Sequence Changes in a Minibinder Against a DUF4031 Domain-Containing Protein

The most distinctive feature of this target site is an arginine that follows three prolines and a cysteine-glycine turn, giving a binder both a greasy ridge and a positive charge to work with. The target is a DUF4031 domain-containing protein, and the binder is a 92-residue minibinder.

Target sequence: MTVYIDPPTWPGHGRMWSHLVSDVSFEELHAFAARIGCPPRAFERDHYDVPEAHYADAVRAGAKEVGSKEIVRRITAAGLRRPKGRPAPSLPASTAPSASV

Starting binder sequence: SFHHEYEYSEEDALFYIDQLIRVAKKENPSEEIARIFLENFLKIGAGYKKAIKKLKKAIKEVKGNPKGLKILKKALKEVEKALKEAEKAANQ

Computed backbone of the complex, before any changes:
Amino acid sequence: MTVYIDPPTWPGHGRMWSHLVSDVSFEELHAFAARIGCPPRAFERDHYDVPEAHYADAVRAGAKEVGSKEIVRRITAAGLRRPKGRPAPSLPASTAPSASV
Amino acid sequence: SFHHEYEYSEEDALFYIDQLIRVAKKENPSEEIARIFLENFLKIGAGYKKAIKKLKKAIKEVKGNPKGLKILKKALKEVEKALKEAEKAANQ
Repeated sequence: MTVYIDPPTWPGHGRMWSHLVSDVSFEELHAFAARIGCPPRAFERDHYDVPEAHYADAVRAGAKEVGSKEIVRRITAAGLRRPKGRPAPSLPASTAPSASV
Repeated sequence: SFHHEYEYSEEDALFYIDQLIRVAKKENPSEEIARIFLENFLKIGAGYKKAIKKLKKAIKEVKGNPKGLKILKKALKEVEKALKEAEKAANQ
């Protein structure tokens, strides 16, 4: 029940990036990101993009350092994974599909 | 360059209000998480009138949740105070 970050090894926009996630809720992730000054526009479906310059800030604030594969495993197990162009894993308790509208 | 990563927009500010409202509508709202969003909204200093509209709408939608209602009313009061202070500064 915590926030996780992988090493800043992902290139983009002339710098290196990490992924910041929660295995508890998006609300807790958004609150954590706000505390470390990571803006909402850095949020991408299920994670924040954190530039390497702020990696240490995230770790100091309590993010647990893990590998990228563990990031995916933890958010998948928590039901928070939102892959591009695909819905989240199905909810518990089968509900009949609602009528469209 | 480093400074540019922390430029916040009105859209960023209103995202925090949206998250505050989402928290307040939960069955057991966290006052601490809501306060984090409110404080960060106020730091940006943008979107006051739109935030007030969103908060007033949310207050009308919250029923039977006194803790959520308390969170929303406190947020509304603080944003209204901040708007009045900003308007006074602009008019002097």

That arginine is target Arg41, next to target Pro40. In the starting design, binder Asp12 forms a salt bridge with Arg41, while binder Asp12, Phe15 and Tyr16 on the first helix pack against Pro40. The binder's N-terminal loop covers target Gly37, Pro39 and His54, and its second helix lies along target His30, Ala31, Ala34 and Arg35. All structures and outcomes here are computed, not measured, so whether any of these designs binds is unknown.

The first variant carries two loop changes, E5Y and Y6D. Binder Glu5 forms a salt bridge with target Arg15, and binder Tyr6 packs on target Gly37 and His54. Predicted binding is improved, and the pair becomes the running best. The pose shifts, and Tyr5 now packs on target Trp17, Cys38, Pro39, Ala42, Pro51 and His54, with hydrogen bonds to Arg41 and the Asp49 backbone. Asp6 makes only slight contact. The broad aromatic surface of Tyr5 probably suits this largely nonpolar pocket, though the two changes are not separated.

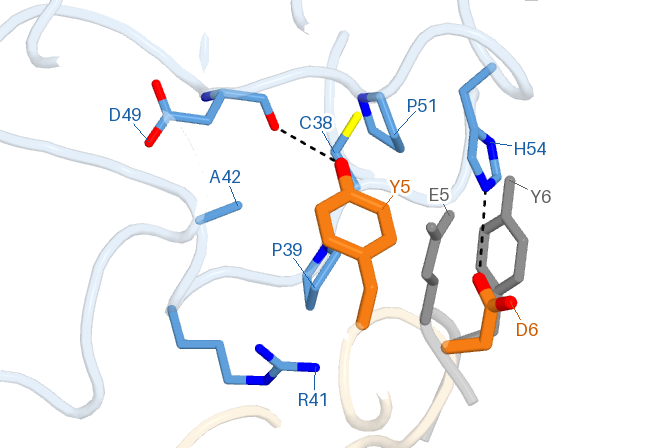
Close-up of E5Y and Y6D, with the old side chains gray, the new ones orange and target residues, including Cys38, Pro39, Arg41 and His54, blue. Here and below, any dashes link polar atoms that lie close in one sampled model; the text follows the consensus of the predictions, so the two can differ.

Y16V alters the first helix, where binder Tyr16 packs on target Ala34 and Pro40. This variant ranks far lower than the running best, which stays in place. The prediction no longer settles on a reliable placement, so no new contacts can be read. Valine is smaller and lacks an aromatic ring, which may leave the space between Ala34 and Pro40 underfilled.

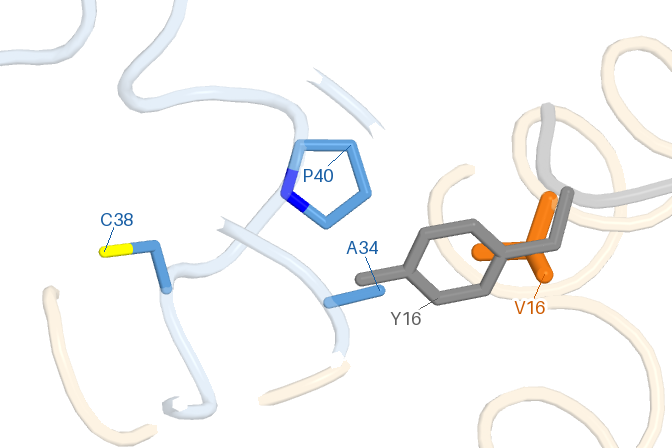
Close-up of Y16V with target Ala34, Cys38 and Pro40.

E7K reverses a charge in the loop, at a residue that only grazes target Arg41 in the running best. Predicted binding is essentially unchanged, and the change is not carried forward. Lys7 makes a backbone hydrogen bond to Arg41, while binder Asp12 loses its hydrogen bond to the Arg41 backbone and binder Ile33 loses its packing on target Glu27. Because the contact at position 7 comes from the backbone, the side chain's charge may matter little here.

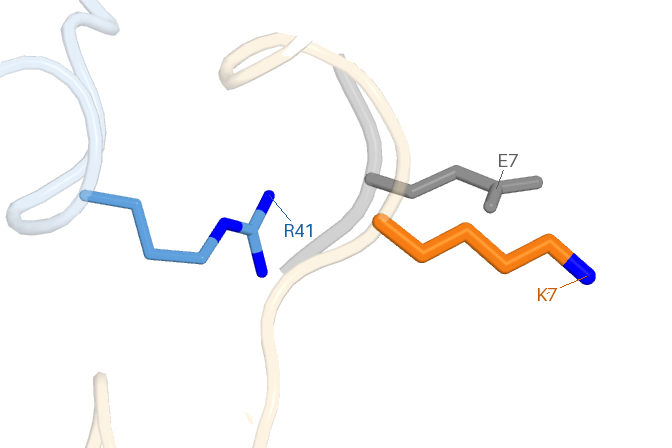
Close-up of E7K with target Arg41.

The next variant combines Y16L with F37Y. Tyr16 packs on target Ala34 and Pro40, and binder Phe37, on the second helix, packs on target His30 and Ala31. The pair is expected to reduce affinity severely, and the running best stands. No dependable pose emerges. Leucine lacks the aromatic ring and tyrosine adds a polar hydroxyl, either of which could disturb the packing; the pair cannot say which matters more.

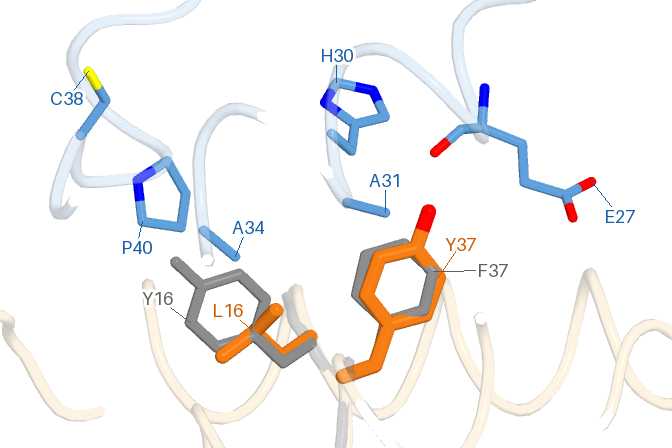
Close-up of Y16L and F37Y, laid onto the earlier design's pose, with target His30, Ala31, Ala34 and Pro40.

Y5E is then paired with F37Y. Tyr5 holds the wide set of contacts around target Trp17, Pro39 and His54, and Phe37 sits on target His30 and Ala31. Predicted binding is sharply reduced, so neither change is kept. The binder again has no trustworthy placement. A charged glutamate is likely a poor replacement for an aromatic ring among nonpolar neighbors, but F37Y may share the blame.

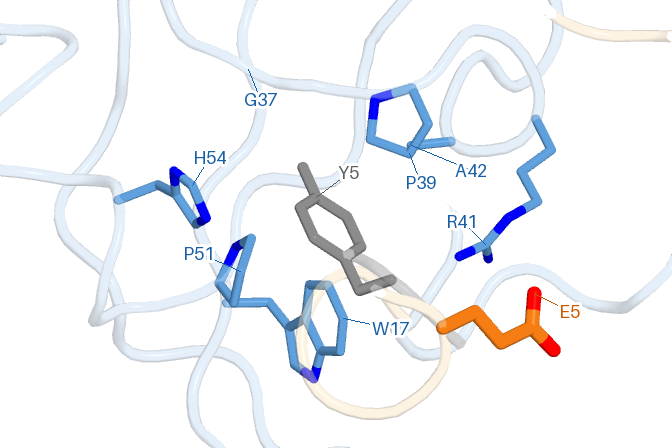
Close-up of Y5E, laid onto the earlier design's pose, with target Trp17, Pro39, Arg41 and His54.

F37N tests the second helix alone, replacing the phenylalanine that packs on target His30 and Ala31. The variant ranks far below the running best, which is retained. Its pose is too uncertain to yield contacts. Asparagine is smaller and polar, so it probably cannot replace the nonpolar surface that phenylalanine offers.

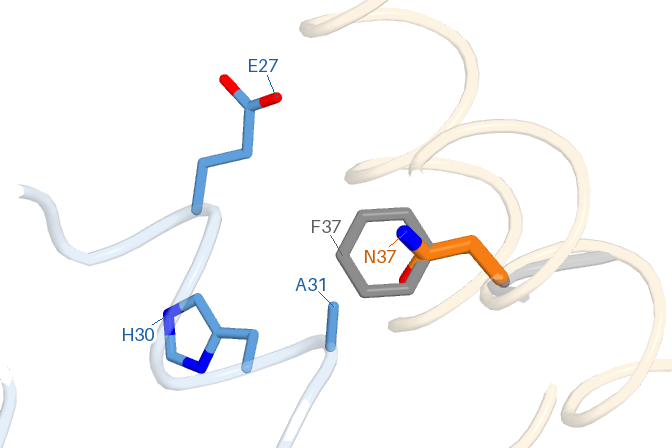
Close-up of F37N, laid onto the earlier design's pose, with target Glu27, His30 and Ala31.

F2Y adds a hydroxyl to a loop residue that packs on target Trp17. Predicted binding is about the same, and Phe2 remains in the running best. Tyr2 makes only marginal contact with target Arg15, and Asp12 loses its hydrogen bond to the Arg41 backbone. The contacts do not explain why these losses leave the ranking level.

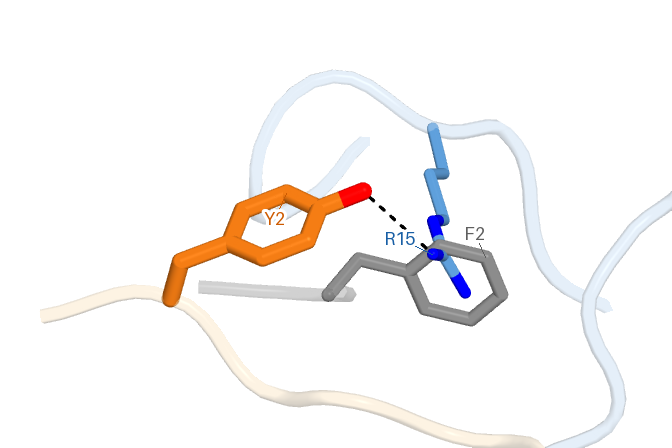
Close-up of F2Y, with the old binder laid onto the new pose, and target Arg15.

D12E and Y16W come together on the first helix. Asp12 packs on target Pro40 and hydrogen-bonds to the Arg41 backbone; Tyr16 packs on target Ala34 and Pro40. The variant is expected to reduce affinity by a large margin, leaving the running best as it was. No confident arrangement is predicted. Both replacements keep the original character, acidic or aromatic, but are larger, so limited room is a plausible cause.

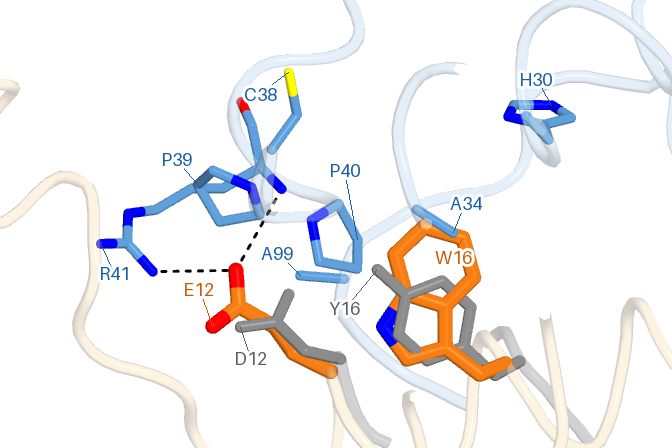
Close-up of D12E and Y16W with target Ala34, Pro39, Pro40 and Arg41.

Y8I and D12G remove two polar side chains. Binder Tyr8 hydrogen-bonds to the backbone of target Gly37 and packs on Pro39 and Pro40, while Asp12 touches Pro40 and the Arg41 backbone. Predicted binding falls steeply, and the running best does not change. The pose shifts: Ile8 has no lasting contact, Gly12 scarcely meets Pro40, and Tyr5 loses Cys38. Neither new side chain can form the hydrogen bonds of the old one, which probably contributes, though the two effects are not separable.

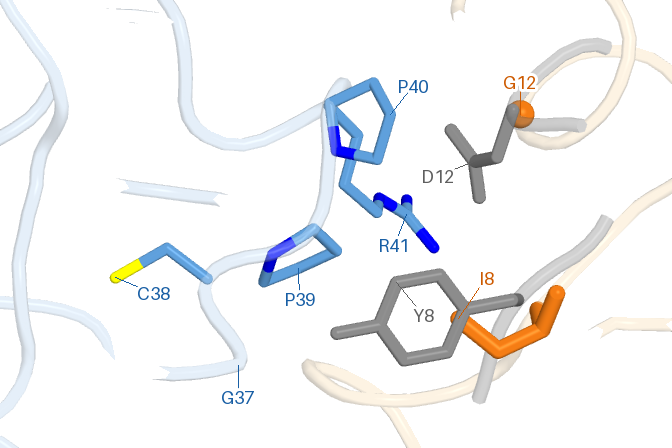
Close-up of Y8I and D12G with target Gly37, Pro39, Pro40 and Arg41.

H3E places an acid in the N-terminal loop, where binder His3 has no stable contact with the target. The variant ranks higher than the running best and replaces it. Glu3 comes only lightly into contact with target Arg15. Attraction between opposite charges may help, although so slight a contact is thin evidence.

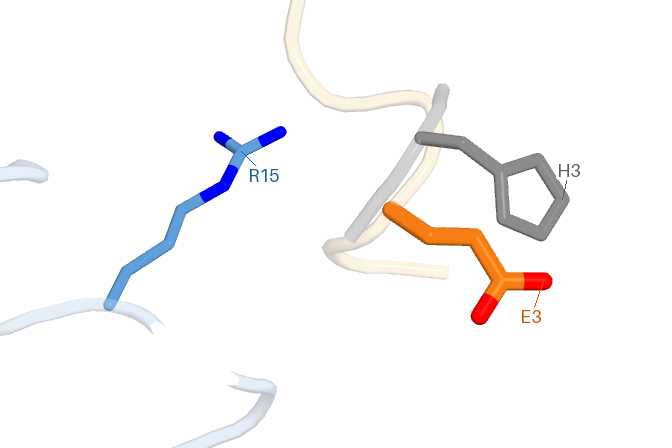
Close-up of H3E with target Arg15.

F15Q changes a first-helix residue that packs on target His30 and Pro40. Predicted binding is greatly reduced, and Phe15 stays. Gln15 keeps Pro40 but loses His30; elsewhere, Phe2 loses target His13 and Tyr8 loses Pro40. A polar side chain is probably a weak substitute for an aromatic one on this surface.

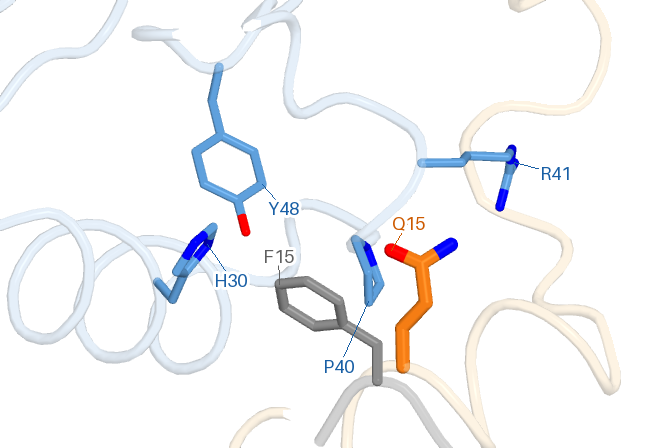
Close-up of F15Q with target His30, Pro40, Arg41 and Tyr48.

Y5E with D6Y restores the starting residues at both positions. In the running best, Tyr5 spans the pocket from target Trp17 to His54, and Asp6 hydrogen-bonds to His54. The variant ranks far lower and is set aside. Its pose shifts: Glu5 only skims His54, Tyr6 packs on Pro39 and Arg41, and Phe2 trades His13, Arg15 and Trp17 for Gly37, Cys38 and Pro51. Tyr6 apparently does not make up for the lost aromatic contacts of Tyr5, but this tests the pair, not either residue.

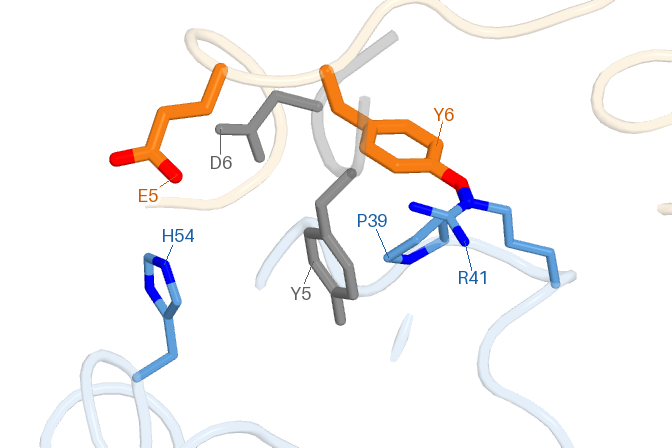
Close-up of Y5E and D6Y, with the old binder laid onto the new pose, and target Pro39, Arg41 and His54.

Y5L is joined by Q19S. Tyr5 holds its broad pocket, and binder Gln19 packs on target His30. The combination is expected to reduce affinity strongly, so the running best remains. Leu5 keeps only Trp17, and Ser19 hardly reaches His30. Binder Arg22 gains a salt bridge with target Glu27, but Phe2, Asp6 and Tyr8 each lose a contact. Leucine is nonpolar, yet it lacks tyrosine's ring and hydroxyl, a likely but unisolated part of the loss.

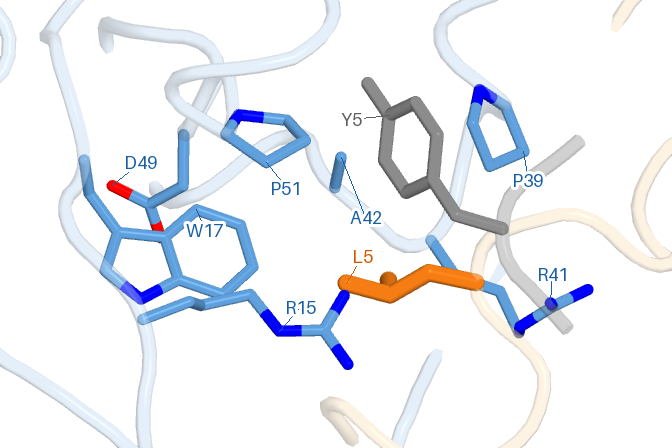
Close-up of Y5L with target Trp17, Pro39, Arg41, Ala42 and Asp49.

I33N and E85K sit far apart in sequence. Binder Ile33, on the second helix, lightly touches target Glu27 and Ala31, while binder Glu85, on the fourth helix, has no stable contact. Predicted binding is improved, and both changes enter the running best. Asn33 hydrogen-bonds to target Glu27 and Glu28 and packs on Glu27 and Ala31; Lys85 still touches nothing steadily. A polar side chain plausibly suits this acidic edge better than isoleucine, though a contribution from Lys85 cannot be excluded.

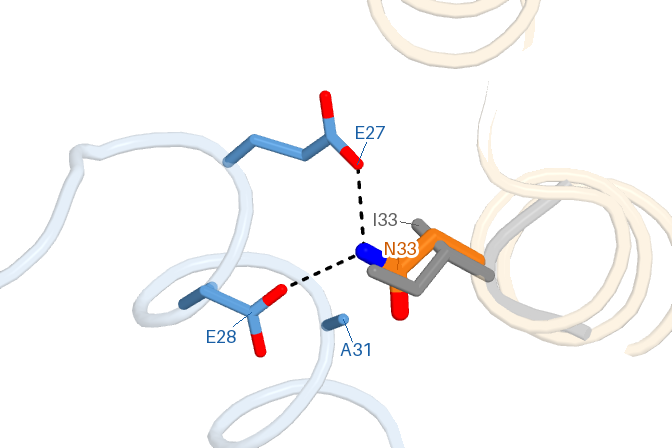
Close-up of I33N with target Glu27, Glu28 and Ala31.

F15M returns to the residue packed on target His30 and Pro40. The variant ranks lower, and phenylalanine is kept. Met15 packs on Pro40 and Arg41 but not His30. Binder Lys26 and Phe37 gain packing on Glu27 and Ala34, while Tyr8 loses Pro40 and Asn33 loses Glu28. Since methionine is also sizeable and nonpolar, the aromatic ring itself may matter here.

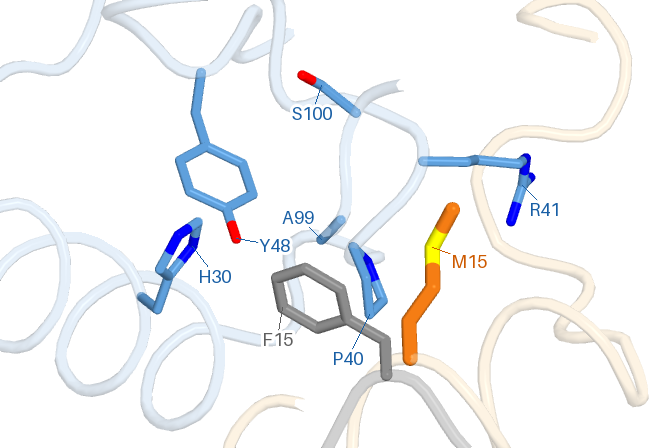
Close-up of F15M with target His30, Pro40, Arg41 and Tyr48.

F15A trims the same side chain, with its packing on target His30 and Pro40, to a single methyl group. Predicted binding is reduced, and the running best is unaltered. Ala15 retains Pro40 but loses His30; Tyr8 again loses Pro40, and Asn33 loses Glu28. The small side chain probably offers too little surface to cover both target residues.

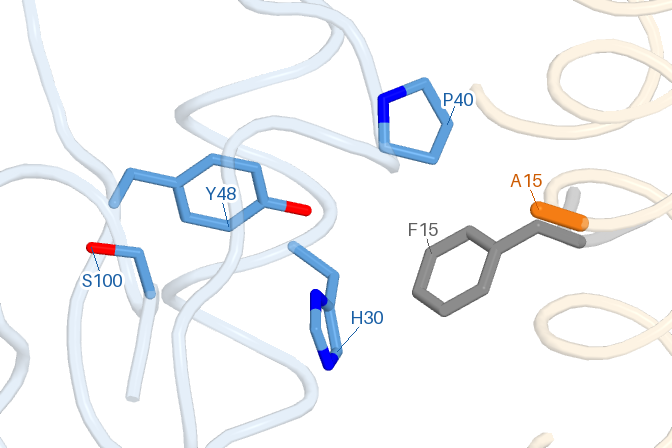
Close-up of F15A with target His30, Pro40 and Tyr48.

The overall best design therefore carries H3E, E5Y, Y6D, I33N and E85K, and it ranks far above the starting design in predicted binding.

Final binder sequence: SFEHYDEYSEEDALFYIDQLIRVAKKENPSEENARIFLENFLKIGAGYKKAIKKLKKAIKEVKGNPKGLKILKKALKEVEKALKKAEKAANQ

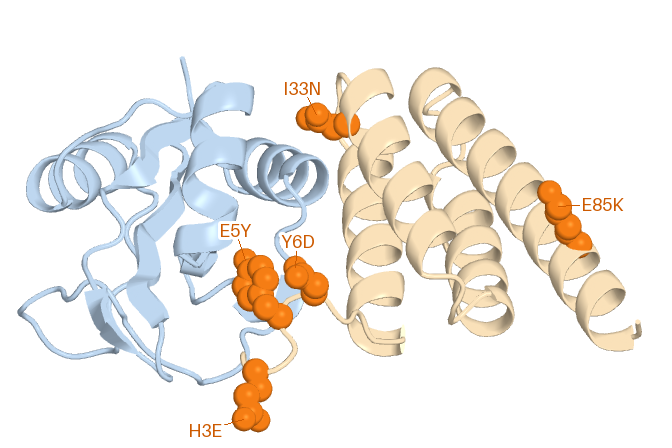
The whole final complex, with the target pale blue, the binder pale orange and the side chains that differ from the start shown as orange spheres.

For this target, the predictions favor an aromatic core on the binder. Phe15 is the best-tested position: glutamine, methionine and alanine all keep target Pro40, lose His30 and rank lower, with polar glutamine faring worst. Tyr16 should stay too, since valine alone is strongly unfavorable, and leucine and tryptophan fail in pairs. At Phe37, asparagine alone is strongly unfavorable; tyrosine appears only in failed pairs, so its own effect is open.

In the loop, tyrosine at position 5 is favored for its reach across target Trp17, Pro39 and His54, but every test there involves a second change. Tyr8 and Asp12 supply hydrogen bonds near Gly37 and Arg41 and are best kept, with the same caution. Positions 2 and 7 look more tolerant of the single changes tried. Around the rim, the predictions favor an acid at position 3 near target Arg15 and, less certainly, asparagine at position 33 beside Glu27 and Glu28. What to avoid is polar or undersized replacements in the aromatic core, and the loss of side-chain hydrogen bonding beside the proline ridge.